# Side-chain replacements in a minibinder against a Selenomonas PIN domain-containing protein

Target, a PIN domain-containing protein from Selenomonas: MRLYFDCCCYNRPFDDQSQQRIHDESEAILSLINRAAACGDTILDSSILRLEIERISEPVKKAKVQQLHRIASEVITYAPETRRRAEEIRQMTAIHEMDSLHLASAEFGNADVFLTTDMKLLKSCRNAGLHVRVMNPVSYLAEVIEHDGY

Starting binder: SERERLYRRLLRFLREFRRAGRNEAAAGDGEDGERADRALFRWARRVFRAHRRLERRGFSREEIQAVYREAAQ

Co-folded model of the target and the binder:
């Protein structure tokens, strides 16, 4: 499987874990990363993802996110087609420019799934004509374990 | 026993998660689709936590896989 983790996924393990949902998502993301190493899944990186991570303002969190992000092994380069596709997505939906760039990058990188903890983004992506599945990491992990075994 | 109750809890949650998946697949757009998505997400979280509890209580990988196989029947 070719997995594209949104920037929010890389942040999640370092967010306040006192909320059960955030803890569940954090644990699921870390489990998916460990499973990817064991099962030979590809974790995709992109120019857009690197840009957003570089813009993290809190320096301790930025360093932790950068360290976690090093697990990504294949970089999707920004191309003119990425910009055009992102514009198409943005015009057809309520999805903001940065998220549209992430989704377009995932599509051109042949991601099998785009993983995000942003529930508004998940809602906006339903029936949006995207060429990639968009899922919360908890939902994706449950589906994969159910279908492929533990 | 506690181990038996934990086993049955994960089994029940997996069956509910599968049902929620079928409901989501059959749902249309709009409010019905959004409601089905939220239900699927809630059941996925329940499965995930129940699975992790079995791990913490010393269930082996094979024992947990047996629950998944039974749920698939």
């Amino acid at each position: 499987m070719r997995l594209y983790f949104d920037c929010c996924c890389y942040n999640r393990p370092f967010d306040d874990q006192s909320q059960q949902r955030i803890h569940d998502e954090s644990e699921a993301i870390l489990s998916l990363i460990n499973r990817a190493a064991a099962c030979g899944d590809t974790i995709l990186d992109s120019s857009i993802l690197r840009l957003e991570i570089e813009r993290i303002s809190e320096p301790v969190k930025k360093a932790k996110v950068q360290q976690l992000h090093r697990i990504a092994s294949e970089v999707i380069t920004y191309a003119p087609e990425t910009r055009r596709r992102a514009e198409e997505i943005r015009q057809m939906t309520a999805i903001h420019e940065m998220d549209s760039l992430h989704l377009a990058s995932a599509e051109f990188g042949n991601a099998d799934v785009f993983l995000t903890t942003d529930m508004k983004l998940l809602k906006s992506c339903r029936n949006a004509g995207l060429h990639v599945r968009v899922m919360n990491p908890v939902s994706y992990l449950a589906e994969v374990i159910e279908h492929d075994g533990y | 026993s506690e181990r038996e109750r934990l086993y049955r809890r994960l089994l029940r949650f997996l069956r509910e998660f599968r049902r929620a998946g079928r409901n989501e697949a059959a749902a249309g757009d709009g409010e019905d689709g959004e409601r089905a998505d939220r239900a699927l997400f809630r059941w996925a979280r329940r499965v995930f936590r129940a699975h992790r509890r079995l791990e913490r209580r010393g269930f082996s990988r094979e024992e947990i896989q047996a629950v998944y196989r039974e749920a698939a029947q």

All structures and effects on binding described here were predicted by computer, not measured.

1. The L14Y/I64F mutant underperformed the starting design, the first baseline, in silico. Binder L14 in helix 1 had grazed target E146, and I64 in helix 3 had rested against target Y150. With both enlarged to aromatic residues, no reliable complex was predicted. Crowding was a possible cause, but neither replacement could be singled out.

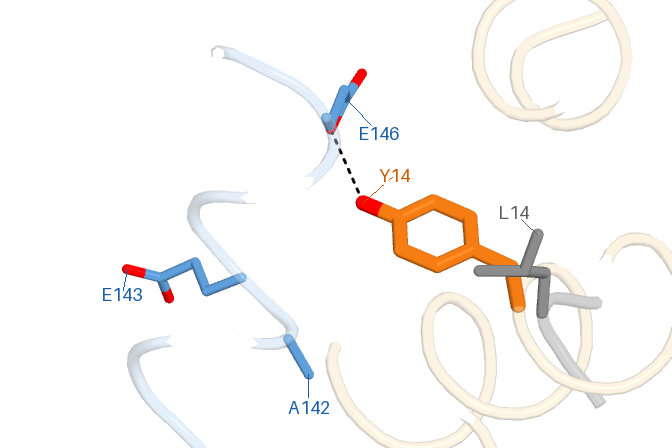
Replacement L14Y near target A142, E143 and E146, with the old side chain gray, the new one orange and target residues blue. Here and below, any dashes link polar atoms that lie close in one sampled model; the discussion ignores those that don't recur across predictions.

2. R45K/F48A underperformed the baseline by a wide margin in silico. In binder helix 2, R45 had formed a salt bridge with target D24 and packed against R21 and V138, while F48 had covered target D24, E27, A28 and L141. The mutant's placement was uncertain. Lysine keeps the charge, whereas alanine removes the whole ring, making position 48 the likelier cause.

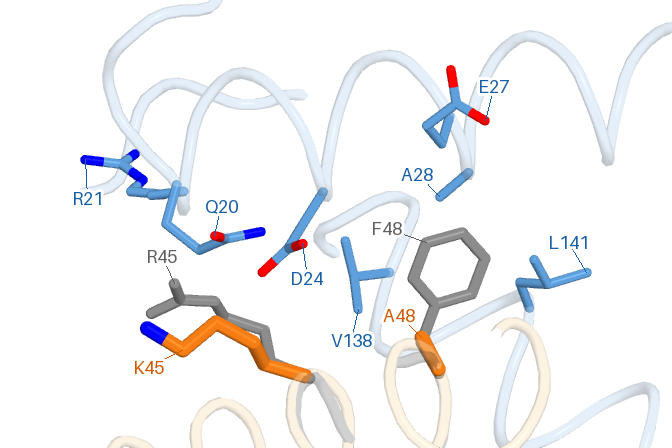
R45K/F48A laid onto the baseline pose, near target R21, D24, E27, A28, V138 and L141.

3. F17I greatly outperformed the baseline in silico and took its place. In binder helix 1, phenylalanine had lain against target A142, E143 and E146; isoleucine packed against A142 and I145, and the pose shifted. Binder L14 reached target I145, binder R22 paired with target E146, and binder E24 exchanged its salt bridge to target R126 for a hydrogen bond to S139. Hydrogen bonds from binder G28 and D29 to target R126 and N127 were lost. The smaller, branched side chain probably let helix 1 settle onto the nonpolar patch.

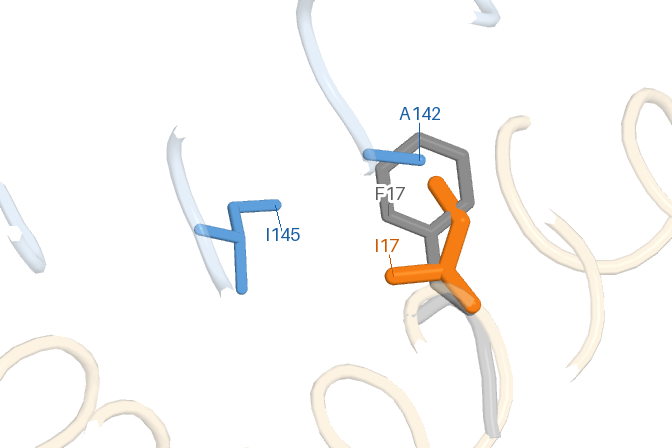
F17I beside target A142 and I145, with the old binder laid onto the new pose.

4. In silico, R8A/I17F underperformed the new baseline heavily. Binder position 8, in helix 1, had no persistent target contact in either form. The restored phenylalanine left target I145 for E143, the earlier bonds to target R126 and N127 returned, and the contacts gained by binder L14, R22 and E24 vanished. This reversal pointed to position 17.

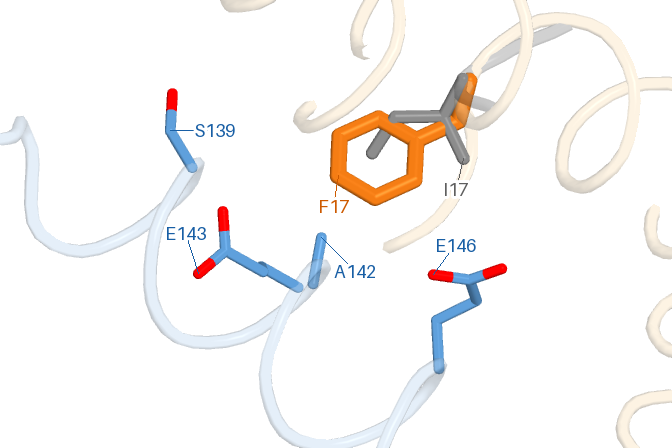
I17F near target S139, A142, E143 and E146, with the old binder laid onto the new pose.

5. F48Q alone underperformed severely in silico. Glutamine replaced the binder ring that had spanned target D24, E27, A28 and L141, and no dependable pose remained. Despite the nearby acids, this site appeared to need a broad nonpolar face more than a hydrogen-bonding group.

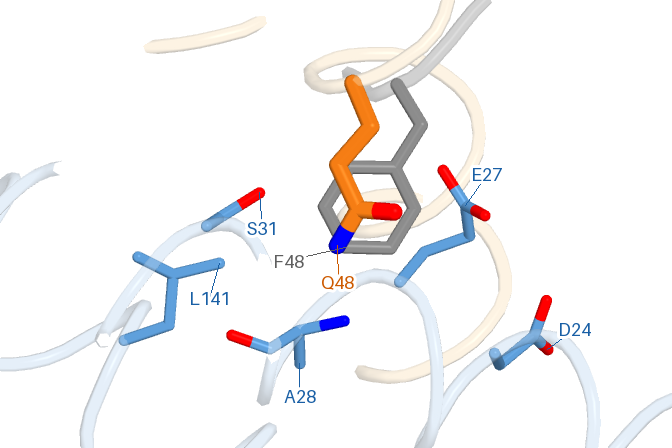
F48Q among target D24, E27, A28, S31 and L141.

6. E24N also fell far short of the baseline in silico. Binder E24, in helix 1, had hydrogen-bonded to target S139, and the mutant could not be placed with confidence. Asparagine can form such bonds too, but it is shorter and neutral, so reach or charge may have mattered.

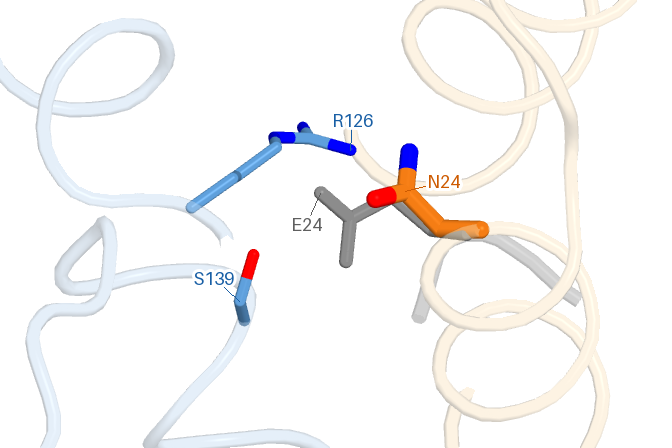
E24N laid onto the baseline pose, near target R126 and S139.

7. The double mutant L40F/R52V underperformed by a large margin in silico, leaving the binding mode unresolved. In binder helix 2, L40 had packed against target V138 and S139, and R52 had formed a salt bridge with target E27. Either added bulk at the first site or the lost ion pair at the second could have been responsible.

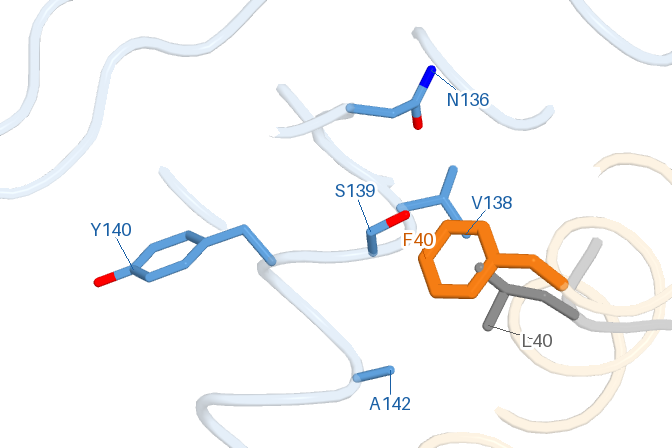
L40F laid onto the baseline pose, near target N136, V138, S139, Y140 and A142.

8. R22Y roughly matched the baseline in silico and was not retained. Binder R22, in helix 1, had packed and paired with target E146, whereas tyrosine made no lasting contact. That salt bridge seemed dispensable, as exposed ion pairs competing with water often are.

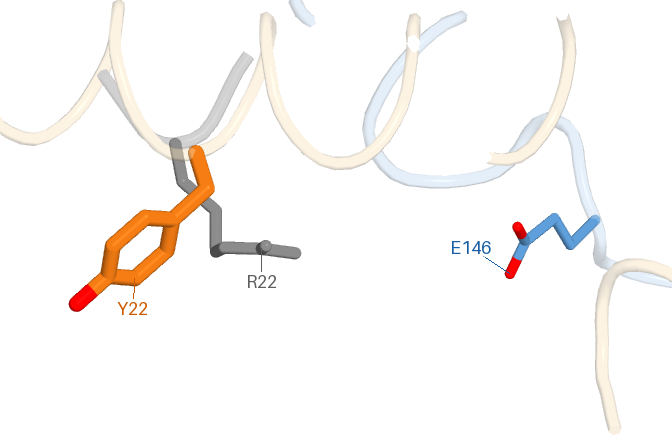
R22Y near target E146.

9. With D37R/F41R, the binder strongly underperformed in silico and lacked a credible pose. In helix 2, D37 had paired with target R21, and F41 had lain across target R21, D24, E25 and V138. Two new positive charges beside R21 may have repelled it, although the lost ring could also have contributed.

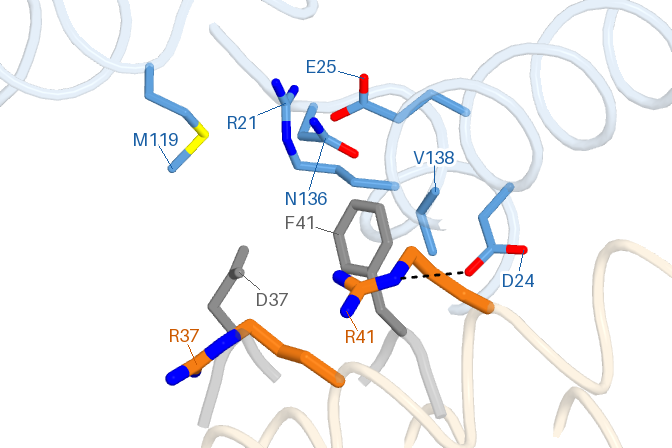
D37R/F41R near target R21, D24, E25, M119, N136 and V138.

10. I17F/A72Q underperformed the baseline substantially in silico. In binder helix 3, A72 had only brushed target I145, E146 and G149, and glutamine added a hydrogen bond to the E146 backbone. Phenylalanine at 17, however, again accompanied the earlier pose, and binder L14, R18 and R22 lost their contacts with target I145 or E146. The new bond evidently did not compensate.

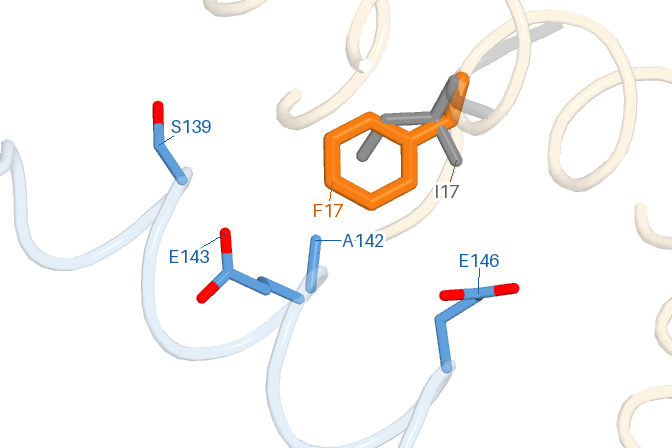
I17F near target S139, A142, E143 and E146, with the old binder laid onto the new pose.

11. R8A/R18I outperformed by a wide margin in silico and became the baseline. Binder position 8 still made no steady contact. In helix 1, R18 had packed against target E146 without a salt bridge in this pose; isoleucine kept that packing and added target I145. A larger nonpolar cluster with binder L14 and I17 was a plausible explanation, though R18I was never tested alone.

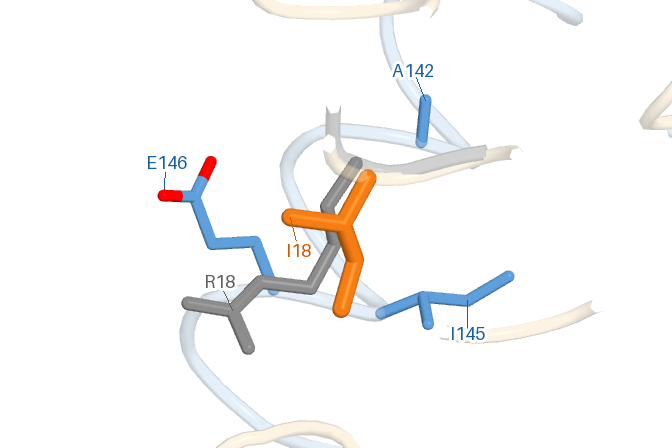
R18I beside target A142, I145 and E146.

12. R61F performed on a par with this baseline in silico and was set aside. In binder helix 3, arginine had just reached target A38. Phenylalanine packed against target Y150, and binder Q65 gained a hydrogen bond to that residue's backbone. Extra contacts at the target's presumably mobile chain end brought no predicted advantage.

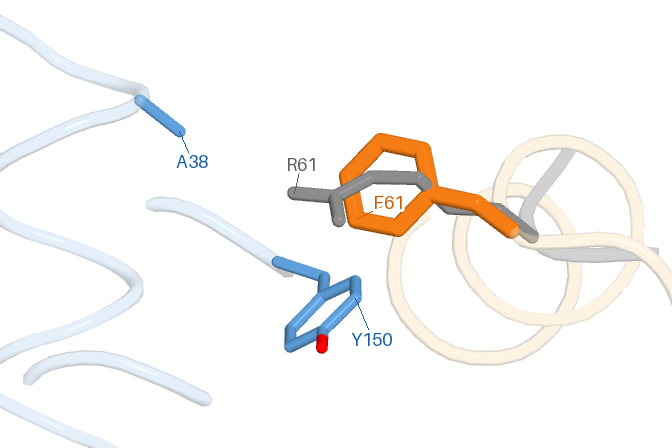
R61F near target A38 and Y150.

13. Mutant F48W underperformed in silico. Of the phenylalanine's partners, target D24, E27, A28 and L141, tryptophan kept only E27, and binder R45 stopped packing against D24. The larger ring probably could not seat in the same space, suggesting that shape mattered as well as nonpolar character.

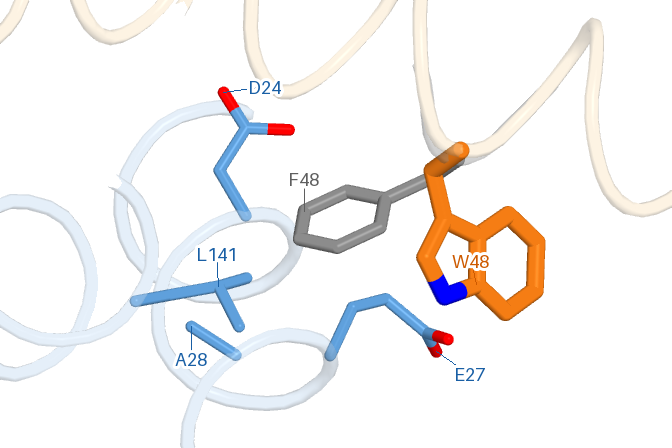
F48W near target D24, E27, A28 and L141.

14. R45K on its own made little difference in silico and was not carried forward. Binder R45 had packed against target Q20 and D24 and formed a salt bridge with the latter; lysine touched only Q20. This tolerance, although seen on a later baseline, supported F48A as the main liability in mutant 2.

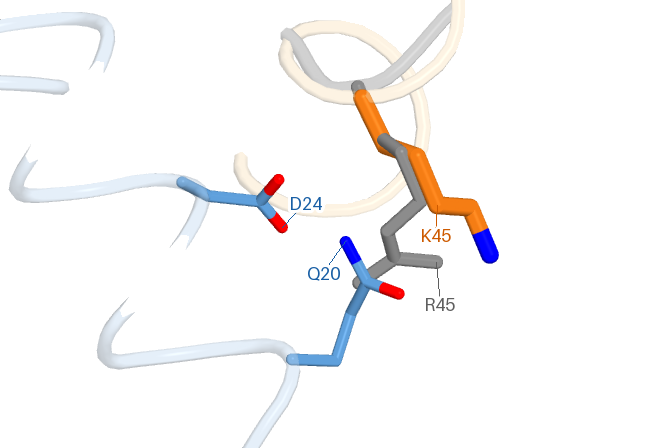
R45K near target Q20 and D24.

15. D29Q/F41Y was about level with the baseline in silico, so neither replacement was kept. Binder loop residue 29 traded a salt bridge with target R126 for simple packing. Y41 preserved the ring's contacts and hydrogen-bonded to target R21, E25 and N136, but binder F48 lost target D24 and binder H51 lost target Y150. Gains and losses may have cancelled.

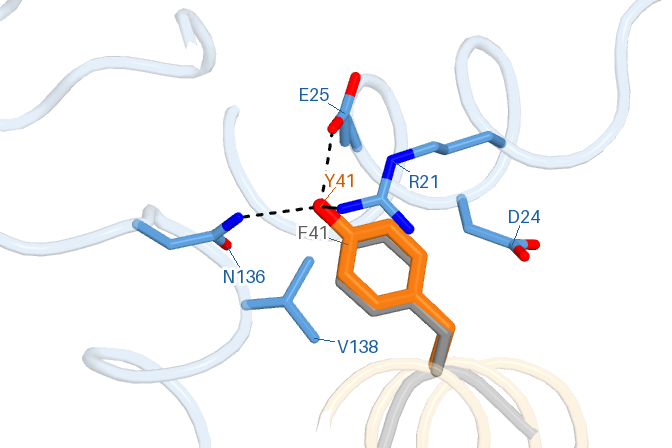
F41Y among target R21, D24, E25, N136 and V138.

16. In silico, R52I underperformed drastically and gave no trustworthy pose. Isoleucine could not reproduce the salt bridge from binder R52 to target E27. Together with the valine in mutant 7, this suggested a need for the long cationic side chain, although beta-branched residues may also have weakened helix 2.

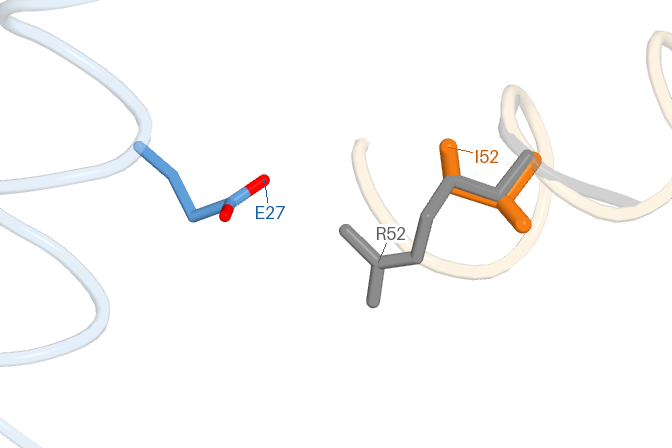
R52I laid onto the baseline pose, near target E27.

17. F41Y/A44Q lagged far behind the baseline in silico. Binder Y41 again hydrogen-bonded to target R21, E25 and N136. In helix 2, A44 had scarcely met target V138, whereas glutamine packed against A28, V138 and L141 and bonded to the D24 backbone. The lost contacts of binder F48 and H51 matched those in mutant 15, so they did not explain the drop. Since that mutant tolerated Y41, burying a polar amide among nonpolar groups was the likelier cost.

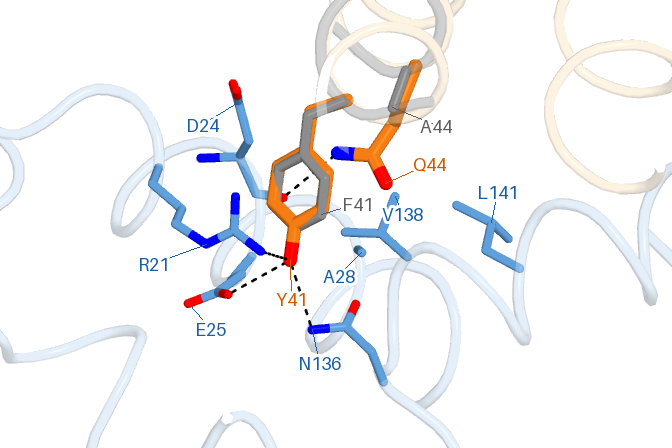
F41Y/A44Q near target R21, D24, E25, A28, N136, V138 and L141.

18. The R22Q/R49Y mutant performed much like the baseline in silico and was not adopted. Binder Q22 still packed against target E146, with a hydrogen bond in place of the salt bridge. In helix 2, R49 had skimmed target Q20, and tyrosine made no consistent contact. Both positions appeared peripheral.

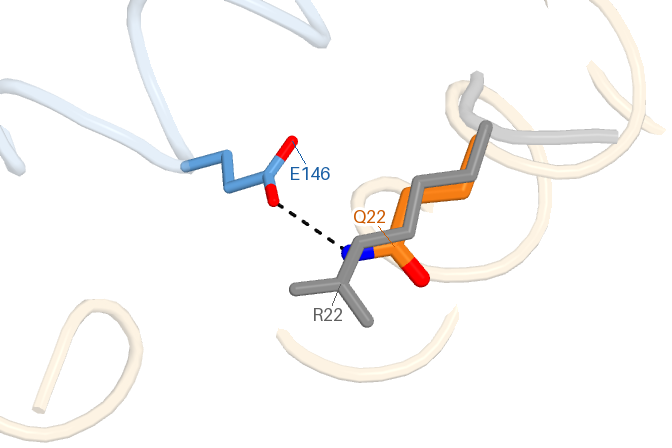
R22Q beside target E146.

19. R57P underperformed sharply in silico, with no well-defined complex. Binder R57 had made no steady target contact, so lost interactions offered no explanation. Proline lacks a backbone amide hydrogen and may have distorted helix 2 or its connection to helix 3.

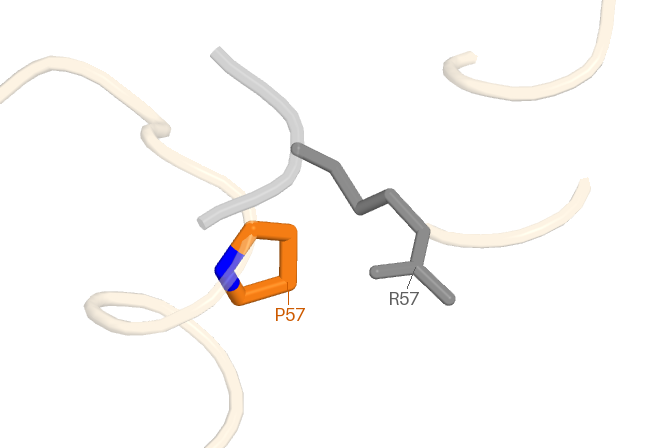
R57P, with no target residue close enough to be drawn.

The best design was mutant 11, carrying R8A/F17I/R18I. It far outperformed the starting binder in silico and had a confidently predicted interface.

Final binder: SERERLYARLLRFLREIIRAGRNEAAAGDGEDGERADRALFRWARRVFRAHRRLERRGFSREEIQAVYREAAQ

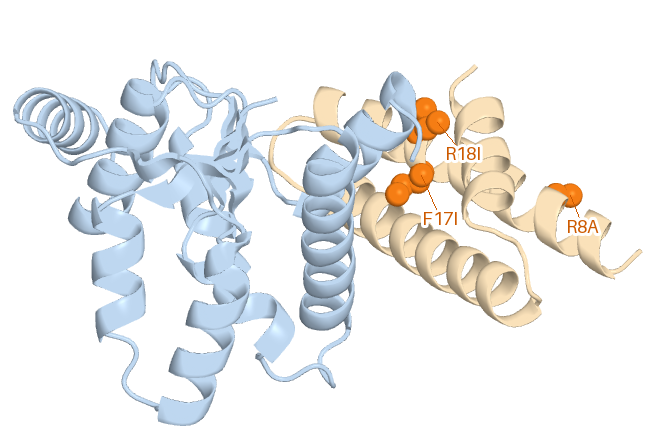
The final complex, with the target pale blue, the binder pale orange and side chains that differ from the start shown as orange spheres.

The predictions favored aliphatic side chains at binder positions 14, 17 and 18, gathered around target I145 and its neighbors A142 and E146. In helix 2, they favored phenylalanine at 48 against target A28 and L141, an aromatic ring at 41 and, less certainly, leucine at 40 and a small residue at 44 near target V138. The polar contacts that seemed most valuable joined binder E24 to target S139 and binder R52 to target E27. Binder positions 22, 29, 45, 49 and 61 tolerated the replacements tried.

The predictions disfavored phenylalanine at binder position 17, smaller, polar or bulkier residues at 48, asparagine at 24, branched nonpolar residues at 52, paired arginines facing target R21, proline at 57 and probably glutamine at 44. Overall, they rewarded well-fitted nonpolar packing more than additional hydrogen bonds.